User: The surface this minibinder covers on a bacterial GYD domain protein is mostly helical, rich in alanine and glycine, with larger hydrophobic residues and some charged ones among them.

Target: MPKFMFQASYTPVGVKAMAREGGAKRRGAVGAAIEALGGRMESFYYAFGKHDVVVIADLPDNVASTAFAIAVNQTGLVTVSTVVLITADEMDRAAKKAVRYRAPGQKKLAPGKK

Starting binder: SAEDVVEAFLAATLLQGLPESEDEELVEEFAESVNRLFGVNISEELILRLIRKNRDKAEEVIEAFAKNPEEGRKLLKKAEEEVLKEIEKAQ

In silico complex, binder last:
């Protein structure tokens, strides 16, 4: 199952709403919704940085992760950006795919040597 | 599929909340949100019935997940089964 990181930032109205509801309930709502979409929430943290919330979750596909992000963004209380995460195992499998890249303007190099 | 409709209804309910009332405009807006976001075609009549039967359950599921994700999963699965039954009765 693909893994995603959702990075969220509250508007001032959104922060007031979250504070009134409670952070634990908001985490519960997010976790429940991810599972309703066929996923699993791995972690949820409030943060002090460029973003106010970081969520890591498994979701079945890009459609599910996009549906989550749109539904949250539509509230107007928070903005969400989505990062596709690559596991170490996925990275190893990707590295085994033999894809050669030639930058624009570079001359073709001989195989095996520079 | 009926499972896609269950997923769409519950995800929208948990992320956005149910409409505060059964006012036609609010129910229509909620139904459009569910249908557009999740690529399903739920009638407003079915949505209204689902709202009526699930208004208190969403909060229960959320509170359970906040305290104990394992209890939350049990309640969510129960809610999914009940919503599926309503959808199958309507179709």
């Amino acid at each position: 199952m693909p893994k995603f990181m959702f990075q969220a930032s509250y508007t001032p109205v959104g922060v007031k709403a979250m504070a009134r509801e409670g952070g634990a309930k908001r985490r519960g709502a997010v976790g429940a919704a991810i599972e309703a979409l066929g996923g699993r929430m791995e972690s949820f943290y409030y943060a002090f940085g460029k973003h106010d919330v970081v969520v890591i979750a498994d979701l079945p596909d890009n459609v599910a992760s996009t549906a989550f992000a749109i539904a949250v963004n539509q509230t107007g209380l928070v903005t969400v950006s989505t990062v596709v995460l690559i596991t170490a195992d996925e990275m190893d499998r990707a590295a085994k795919k033999a894809v050669r890249y030639r930058a624009p303007g570079q001359k073709k190099l001989a195989p095996g040597k520079k | 599929s009926a499972e896609d409709v269950v997923e769409a209804f519950l995800a929208a309910t948990l992320l956005q909340g149910l409409p505060e009332s059964e006012d036609e405009e609010l129910v229509e807006e909620f139904a459009e949100s569910v249908n557009r976001l999740f690529g399903v075609n739920i009638s407003e009549e079915l949505i209204l019935r689902l709202i009526r039967k699930n208004r208190d359950k969403a909060e229960e599921v959320i509170e359970a997940f906040a305290k104990n994700p394992e209890e939350g999963r049990k309640l969510l699965k129960k809610a999914e089964e009940e919503v599926l039954k309503e959808i199958e009765k309507a179709q």

How do the two meet?

Advisor: Binder helix 1 lies against target Ala32, Ala33 and Leu37, helix 2 meets the stretch around target Ala71, and helices 3 and 4 cover target Lys25 through Ala36. All structures and binding effects here come from computational prediction, not from laboratory measurement.

User: Each step alters the baseline, the best binder so far. Does combining E7Q, R36G and E80F give a stronger binder, a weaker one, or no change?

Advisor: A much stronger one, by prediction, and all three substitutions enter the baseline. Gln7 keeps the contact with target Leu37, Phe80 only grazes target Ala36, as Glu80 does, and binder position 36 has no lasting contact either way. Elsewhere, binder Leu10 gains target Ala36, and binder Leu15 trades target Ala71 for Val30 and Val72. Helix 1 may sit better, but no single substitution can take the credit.

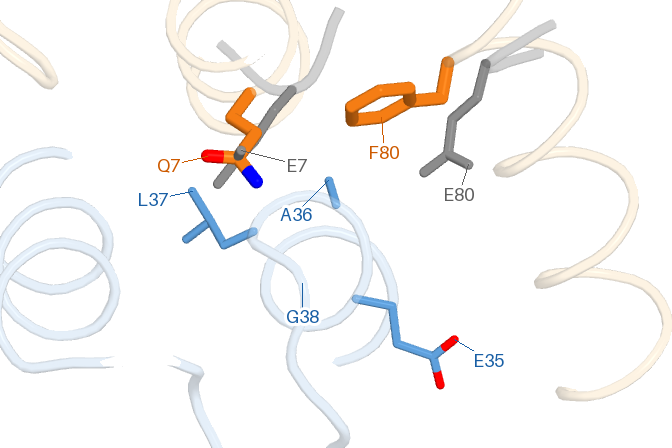
E7Q and E80F near target Glu35, Ala36 and Leu37, with old side chains gray, new ones orange and target residues blue. Each close-up shows one of several predicted models, with close polar atoms joined by dashes; the text goes by what most predictions agree on, which may be fewer bonds.

User: Is the F65E variant going to bind worse?

Advisor: Yes, far worse in the model. Like Phe65, Glu65 on helix 3 covers target Gly28, Gly31 and Ala32, but packing against target Glu35 gives way to a close approach of like charges. Repulsion is a likely cause.

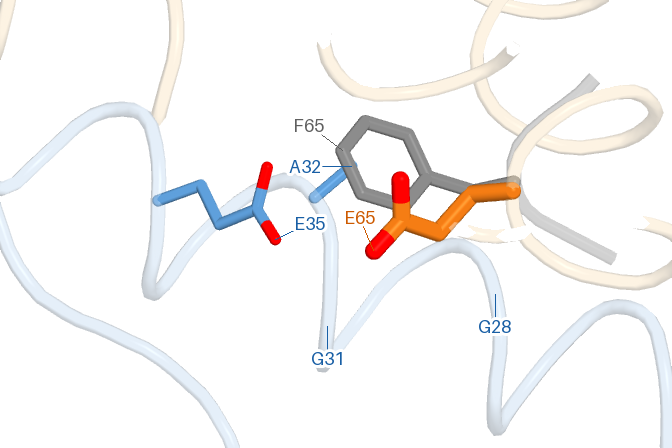
F65E beside target Gly28, Gly31, Ala32 and Glu35.

User: Do Q7T, A66S and L76A together loosen the binder's hold?

Advisor: Yes, the predicted hold is greatly reduced. In the baseline, Gln7 meets target Leu37, Ala66 skims target Ala24, Lys25 and Gly28, and binder Leu76 rests on target Glu35 and Ala36. The variant cannot be placed reliably, and the three effects cannot be separated.

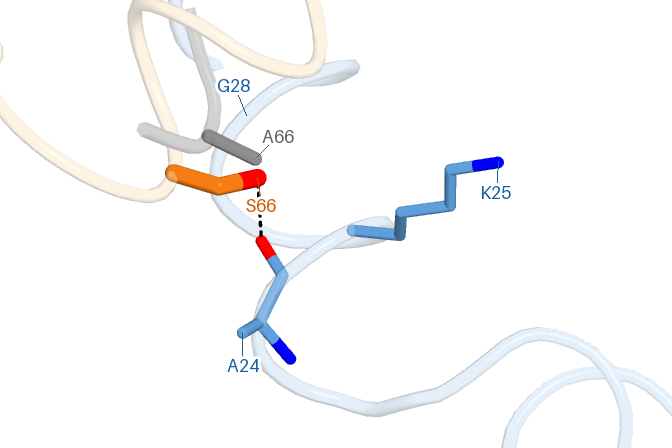
A66S near target Ala24, Lys25 and Gly28.

User: Is the L37M variant worse at binding than the baseline?

Advisor: No, it is predicted to be about equivalent, so leucine stays. Binder Leu37, on helix 2, touches target Ala67, Ile70 and Ala71. Methionine keeps only Ala71, apparently at little cost.

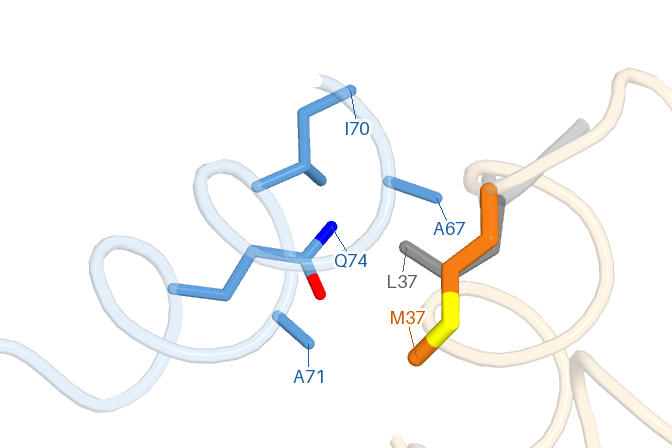
L37M with target Ala67, Ile70 and Ala71.

User: Is the effect of L37F on affinity positive, negative or null?

Advisor: Strongly negative, as computed. The ring reaches target Ala67 and Ala71 but not Ile70, while binder Leu10 loses target Ala36 and binder Leu15 loses target Val30 and Val72. Unlike flexible methionine, a bulky ring may disturb the seating of helix 1.

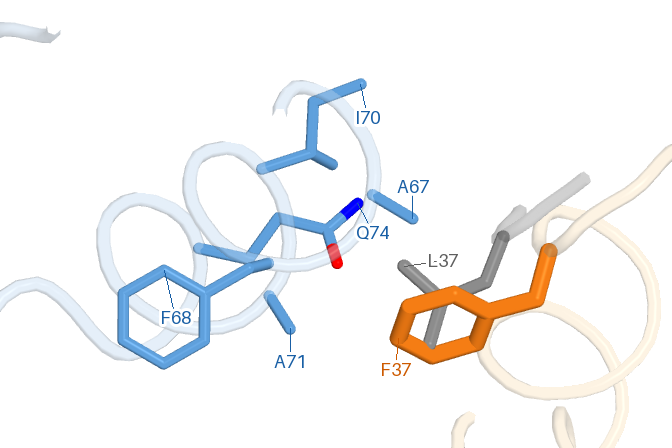
L37F with target Ala67, Phe68, Ile70 and Ala71.

User: Where does F38L fall: stronger, weaker or unchanged?

Advisor: Stronger in the prediction, and it joins the baseline. Phe38, in a binder loop, contacts target Leu37, Val63 and Ala67, whereas Leu38 touches only Ala67. The smaller side chain may fit more easily, though the contacts alone do not explain the gain.

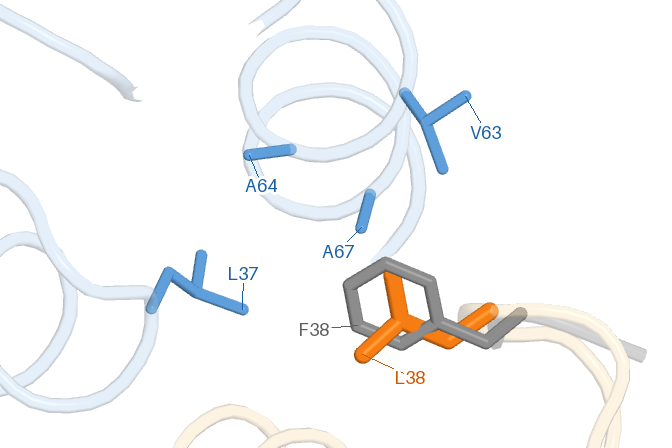
F38L near target Leu37, Val63 and Ala67.

User: Will E59D make binding worse?

Advisor: No, expected binding is about equal, and Glu59 stays. Either acid on helix 3 forms a salt bridge with target Lys25, suggesting that charge matters more here than length.

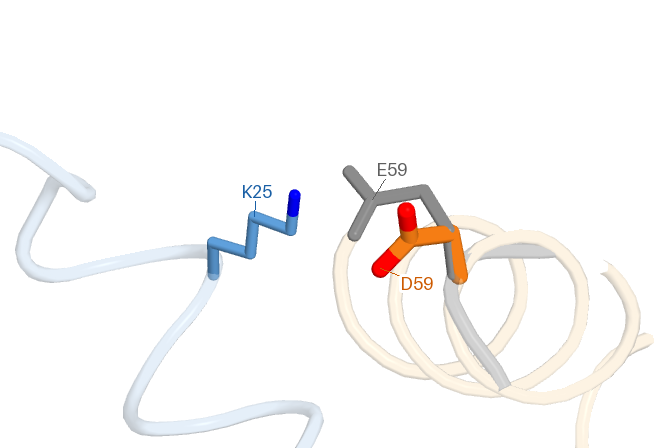
E59D beside target Lys25.

User: Does L10R reduce the hold on the target?

Advisor: Yes, the modelled hold drops sharply. Leu10 on helix 1 rests against target Ala36, and with arginine no dependable arrangement emerges. A long, charged side chain is probably a poor partner for alanine's methyl group.

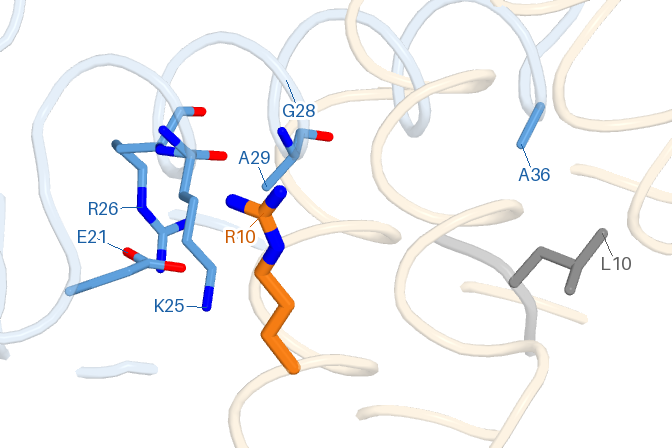
L10R laid onto the earlier design's pose, with target Lys25, Arg26, Ala29 and Ala36.

User: Is Q16F worse at binding than the baseline?

Advisor: Yes, it is predicted to be much worse. Gln16 on helix 1 hydrogen-bonds to target Gln74 and the backbone of target Ala71, and leans on target Thr75. Phenylalanine touches Ala71 and Thr75 but can make neither bond, which probably accounts for the loss.

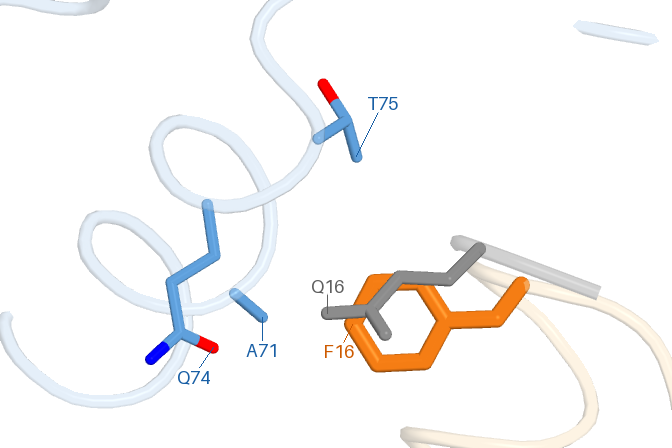
Q16F with target Ala71, Gln74 and Thr75.

User: Is Q7L positive, negative or null for affinity?

Advisor: Negative, by a wide computed margin. Gln7 lies against target Leu37, but the leucine variant has no trustworthy placement. Two leucines would ordinarily pack well together, so this contact does not explain the result.

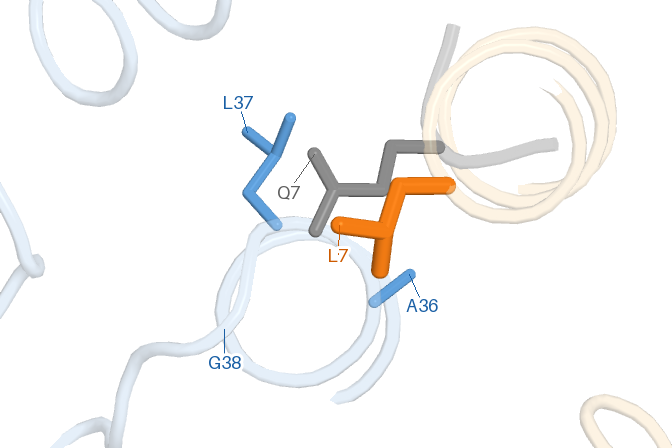
Q7L near target Ala36, Leu37 and Gly38.

User: Sort L10S, Q16M and L76S, taken together: stronger, weaker or no change?

Advisor: Much weaker, the model predicts, and the binding position becomes uncertain. The serines shrink the side chains that cover target Ala36 and Glu35, and methionine cannot reproduce the hydrogen bonds of binder Gln16. Any of these could contribute.

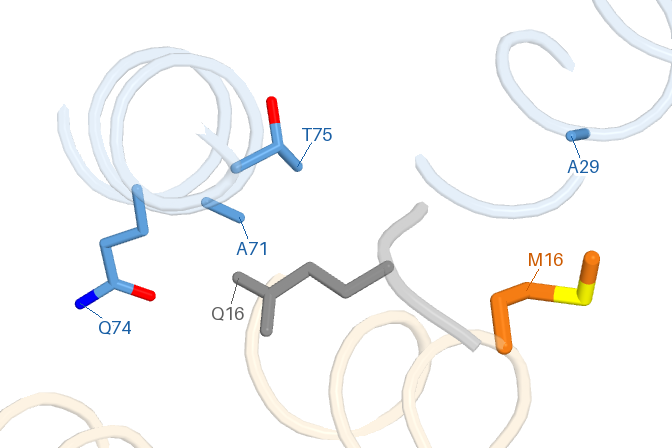
Q16M laid onto the earlier design's pose, with target Ala71, Gln74 and Thr75.

User: Is the L14M variant going to bind worse?

Advisor: Yes, worse by prediction. Met14 keeps leucine's contacts with target Ala32 and Ala33 and adds Ala36. Other helix 1 contacts rearrange, however: binder Leu15 gains target Leu37 but loses target Val30 and a backbone hydrogen bond to target Arg26. The local gain may come at its neighbor's expense.

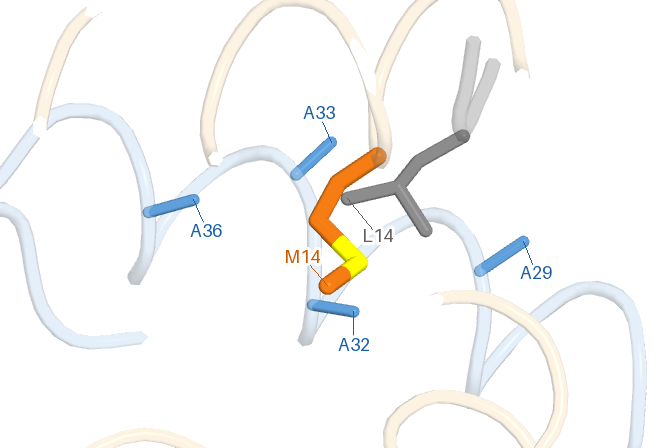
L14M against target Ala32, Ala33 and Ala36.

User: Does A11Y weaken the hold?

Advisor: Yes, the predicted hold is far weaker. Ala11 on helix 1 sits against target Leu37, and the model cannot settle on a position for the tyrosine variant. Alanine lets helices approach closely, so there is probably too little room here for a large ring.

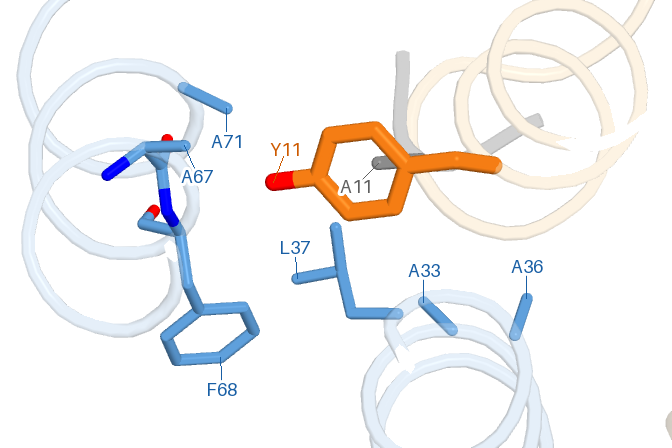
A11Y near target Ala33, Leu37, Phe68 and Ala71.

User: Is the L37I variant worse at binding than the baseline?

Advisor: No, it is predicted to be better, and Ile37 is carried forward. It keeps target Ala67 and Ala71 and gives up Ile70. Binder Leu15 regains target Ala71, and binder Ser33 gains a backbone hydrogen bond to target Gln74. Methionine and phenylalanine also lose target Ile70, with different outcomes, so the benefit plausibly lies in how isoleucine's shape lets nearby residues settle.

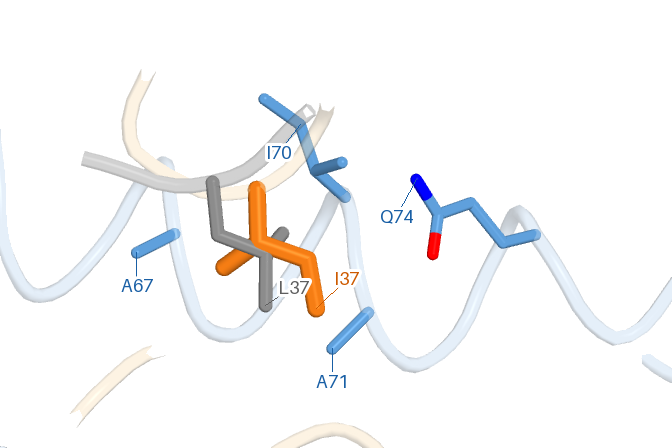
L37I with target Ala67, Ile70, Ala71 and Gln74.

User: Is the effect of S33L on affinity positive, negative or null?

Advisor: The computed effect is strongly negative. Ser33 on helix 2 makes that backbone hydrogen bond to target Gln74, and with leucine the binder's placement becomes unreliable. Leucine has the same backbone groups, so its bulkier side chain may be keeping the helix away from the target.

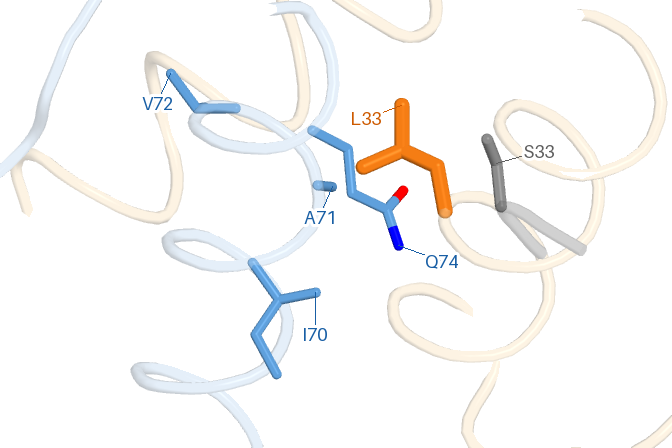
S33L laid onto the earlier design's pose, with target Ile70, Ala71 and Gln74.

User: Does F65M give a stronger binder, a weaker one, or no change?

Advisor: Essentially no change is predicted, so Phe65 stays. Methionine covers the same target residues as the ring: Gly28, Gly31, Ala32 and Glu35. Taken with the glutamate step, this suggests that the position needs a sizeable nonpolar side chain, though not necessarily an aromatic one.

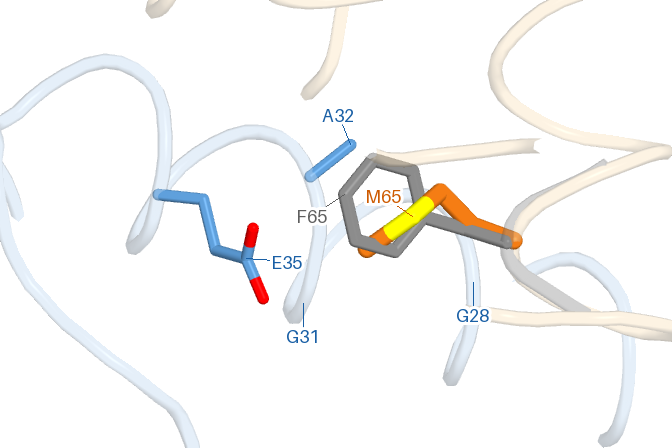
F65M beside target Gly28, Gly31, Ala32 and Glu35.

User: Is the R73E variant going to bind worse?

Advisor: Yes, it is expected to bind far worse. Arg73 on helix 4 lies against target Glu35 and forms a salt bridge with it, though it is also close to the like charge of target Arg40. The glutamate variant yields no dependable complex. An acid might suit Arg40, but turning the attraction to Glu35 into repulsion probably outweighs that.

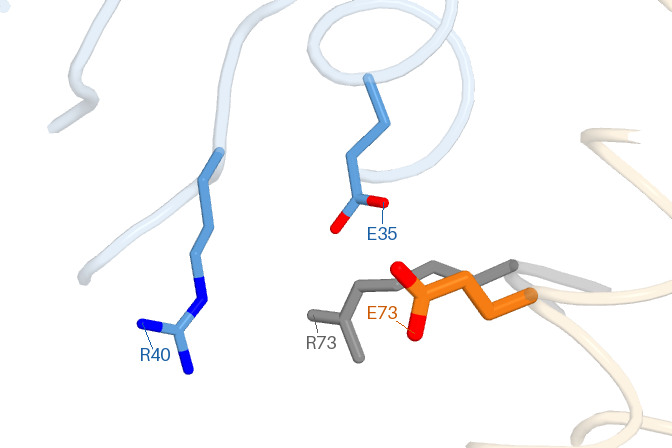
R73E laid onto the earlier design's pose, with target Glu35 and Arg40.

User: Does Q16N reduce how well the binder holds on?

Advisor: No, the modelled hold is about the same, and Gln16 stays. The shorter asparagine loses the hydrogen bond to target Gln74 but keeps the one to the backbone of target Ala71, along with the contact with target Thr75. Since phenylalanine loses both bonds and fares much worse, the backbone bond looks like the more important one.

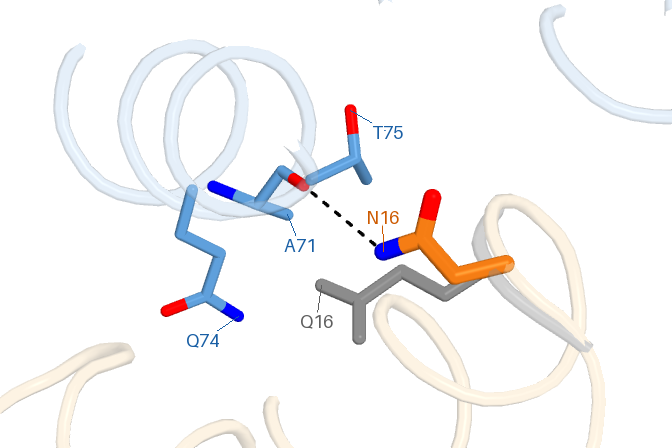
Q16N with target Ala71, Gln74 and Thr75.

User: Is L14I worse at binding than the baseline?

Advisor: Yes, much worse in the prediction. Ile14 still touches target Ala32 and Ala33, but the contacts around it shift. Binder Gln7 and Ala11 lose target Leu37, and binder Leu10 loses target Ala36. In exchange, binder Ala11, Leu15 and Ile62 pick up target Ala36, Leu37 and Gly28, respectively. Isoleucine branches closer to the backbone than leucine does and, like methionine here, may nudge helix 1 out of its best fit.

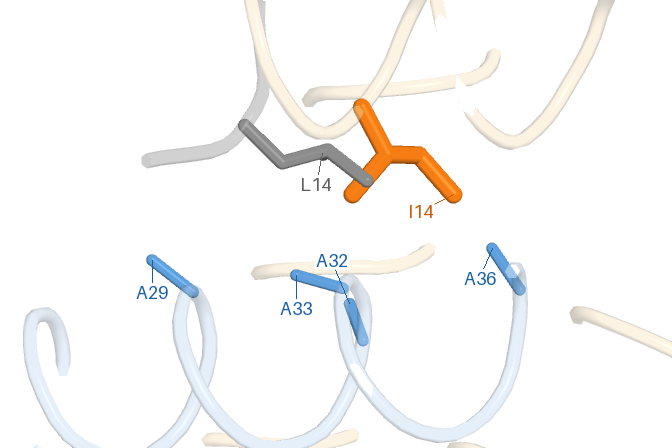
L14I near target Ala29, Ala32, Ala33 and Ala36.

User: Which design comes out best overall?

Advisor: The one carrying E7Q, R36G, L37I, F38L and E80F. It is predicted to bind far better than the starting binder, and its interface is modelled with confidence.

Final binder: SAEDVVQAFLAATLLQGLPESEDEELVEEFAESVNGILGVNISEELILRLIRKNRDKAEEVIEAFAKNPEEGRKLLKKAFEEVLKEIEKAQ

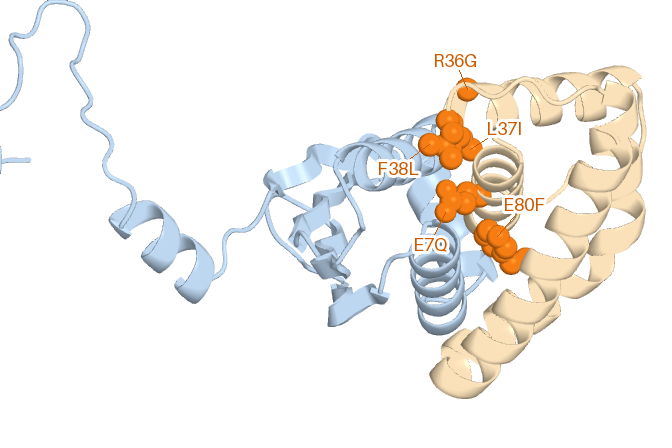
The whole final complex, with the target pale blue, the binder pale orange and the side chains that differ from the start as orange spheres.

User: What does this target want from a binder?

Advisor: The predictions favor closely fitted nonpolar side chains over its alanine-rich helices. Binder helix 1 carries much of the interface: Leu10 on target Ala36, a small Ala11 on target Leu37, Leu14 on target Ala32 and Ala33, and Leu15 reaching target Val30, Phe68 and Val72. Near target Ala67, the binder does best with Ile37 and Leu38, while phenylalanine or methionine at binder position 65 covers target Gly28 and Gly31. Binder Leu76 adds packing around target Ala36, though no step isolates its contribution.

Among the binder's polar residues, the predictions favor an amide at position 16 to bond with the backbone of target Ala71, glutamine at 7, a small serine at 33, and arginine at 73 to pair with target Glu35. Either acid serves at binder position 59, opposite target Lys25.

They argue against added bulk at binder positions 11, 33 and 37, acids at 65 and 73, arginine at 10, leucine at 7 and phenylalanine at 16. At position 14, even isoleucine and methionine, leucine's close relatives, are predicted to weaken binding.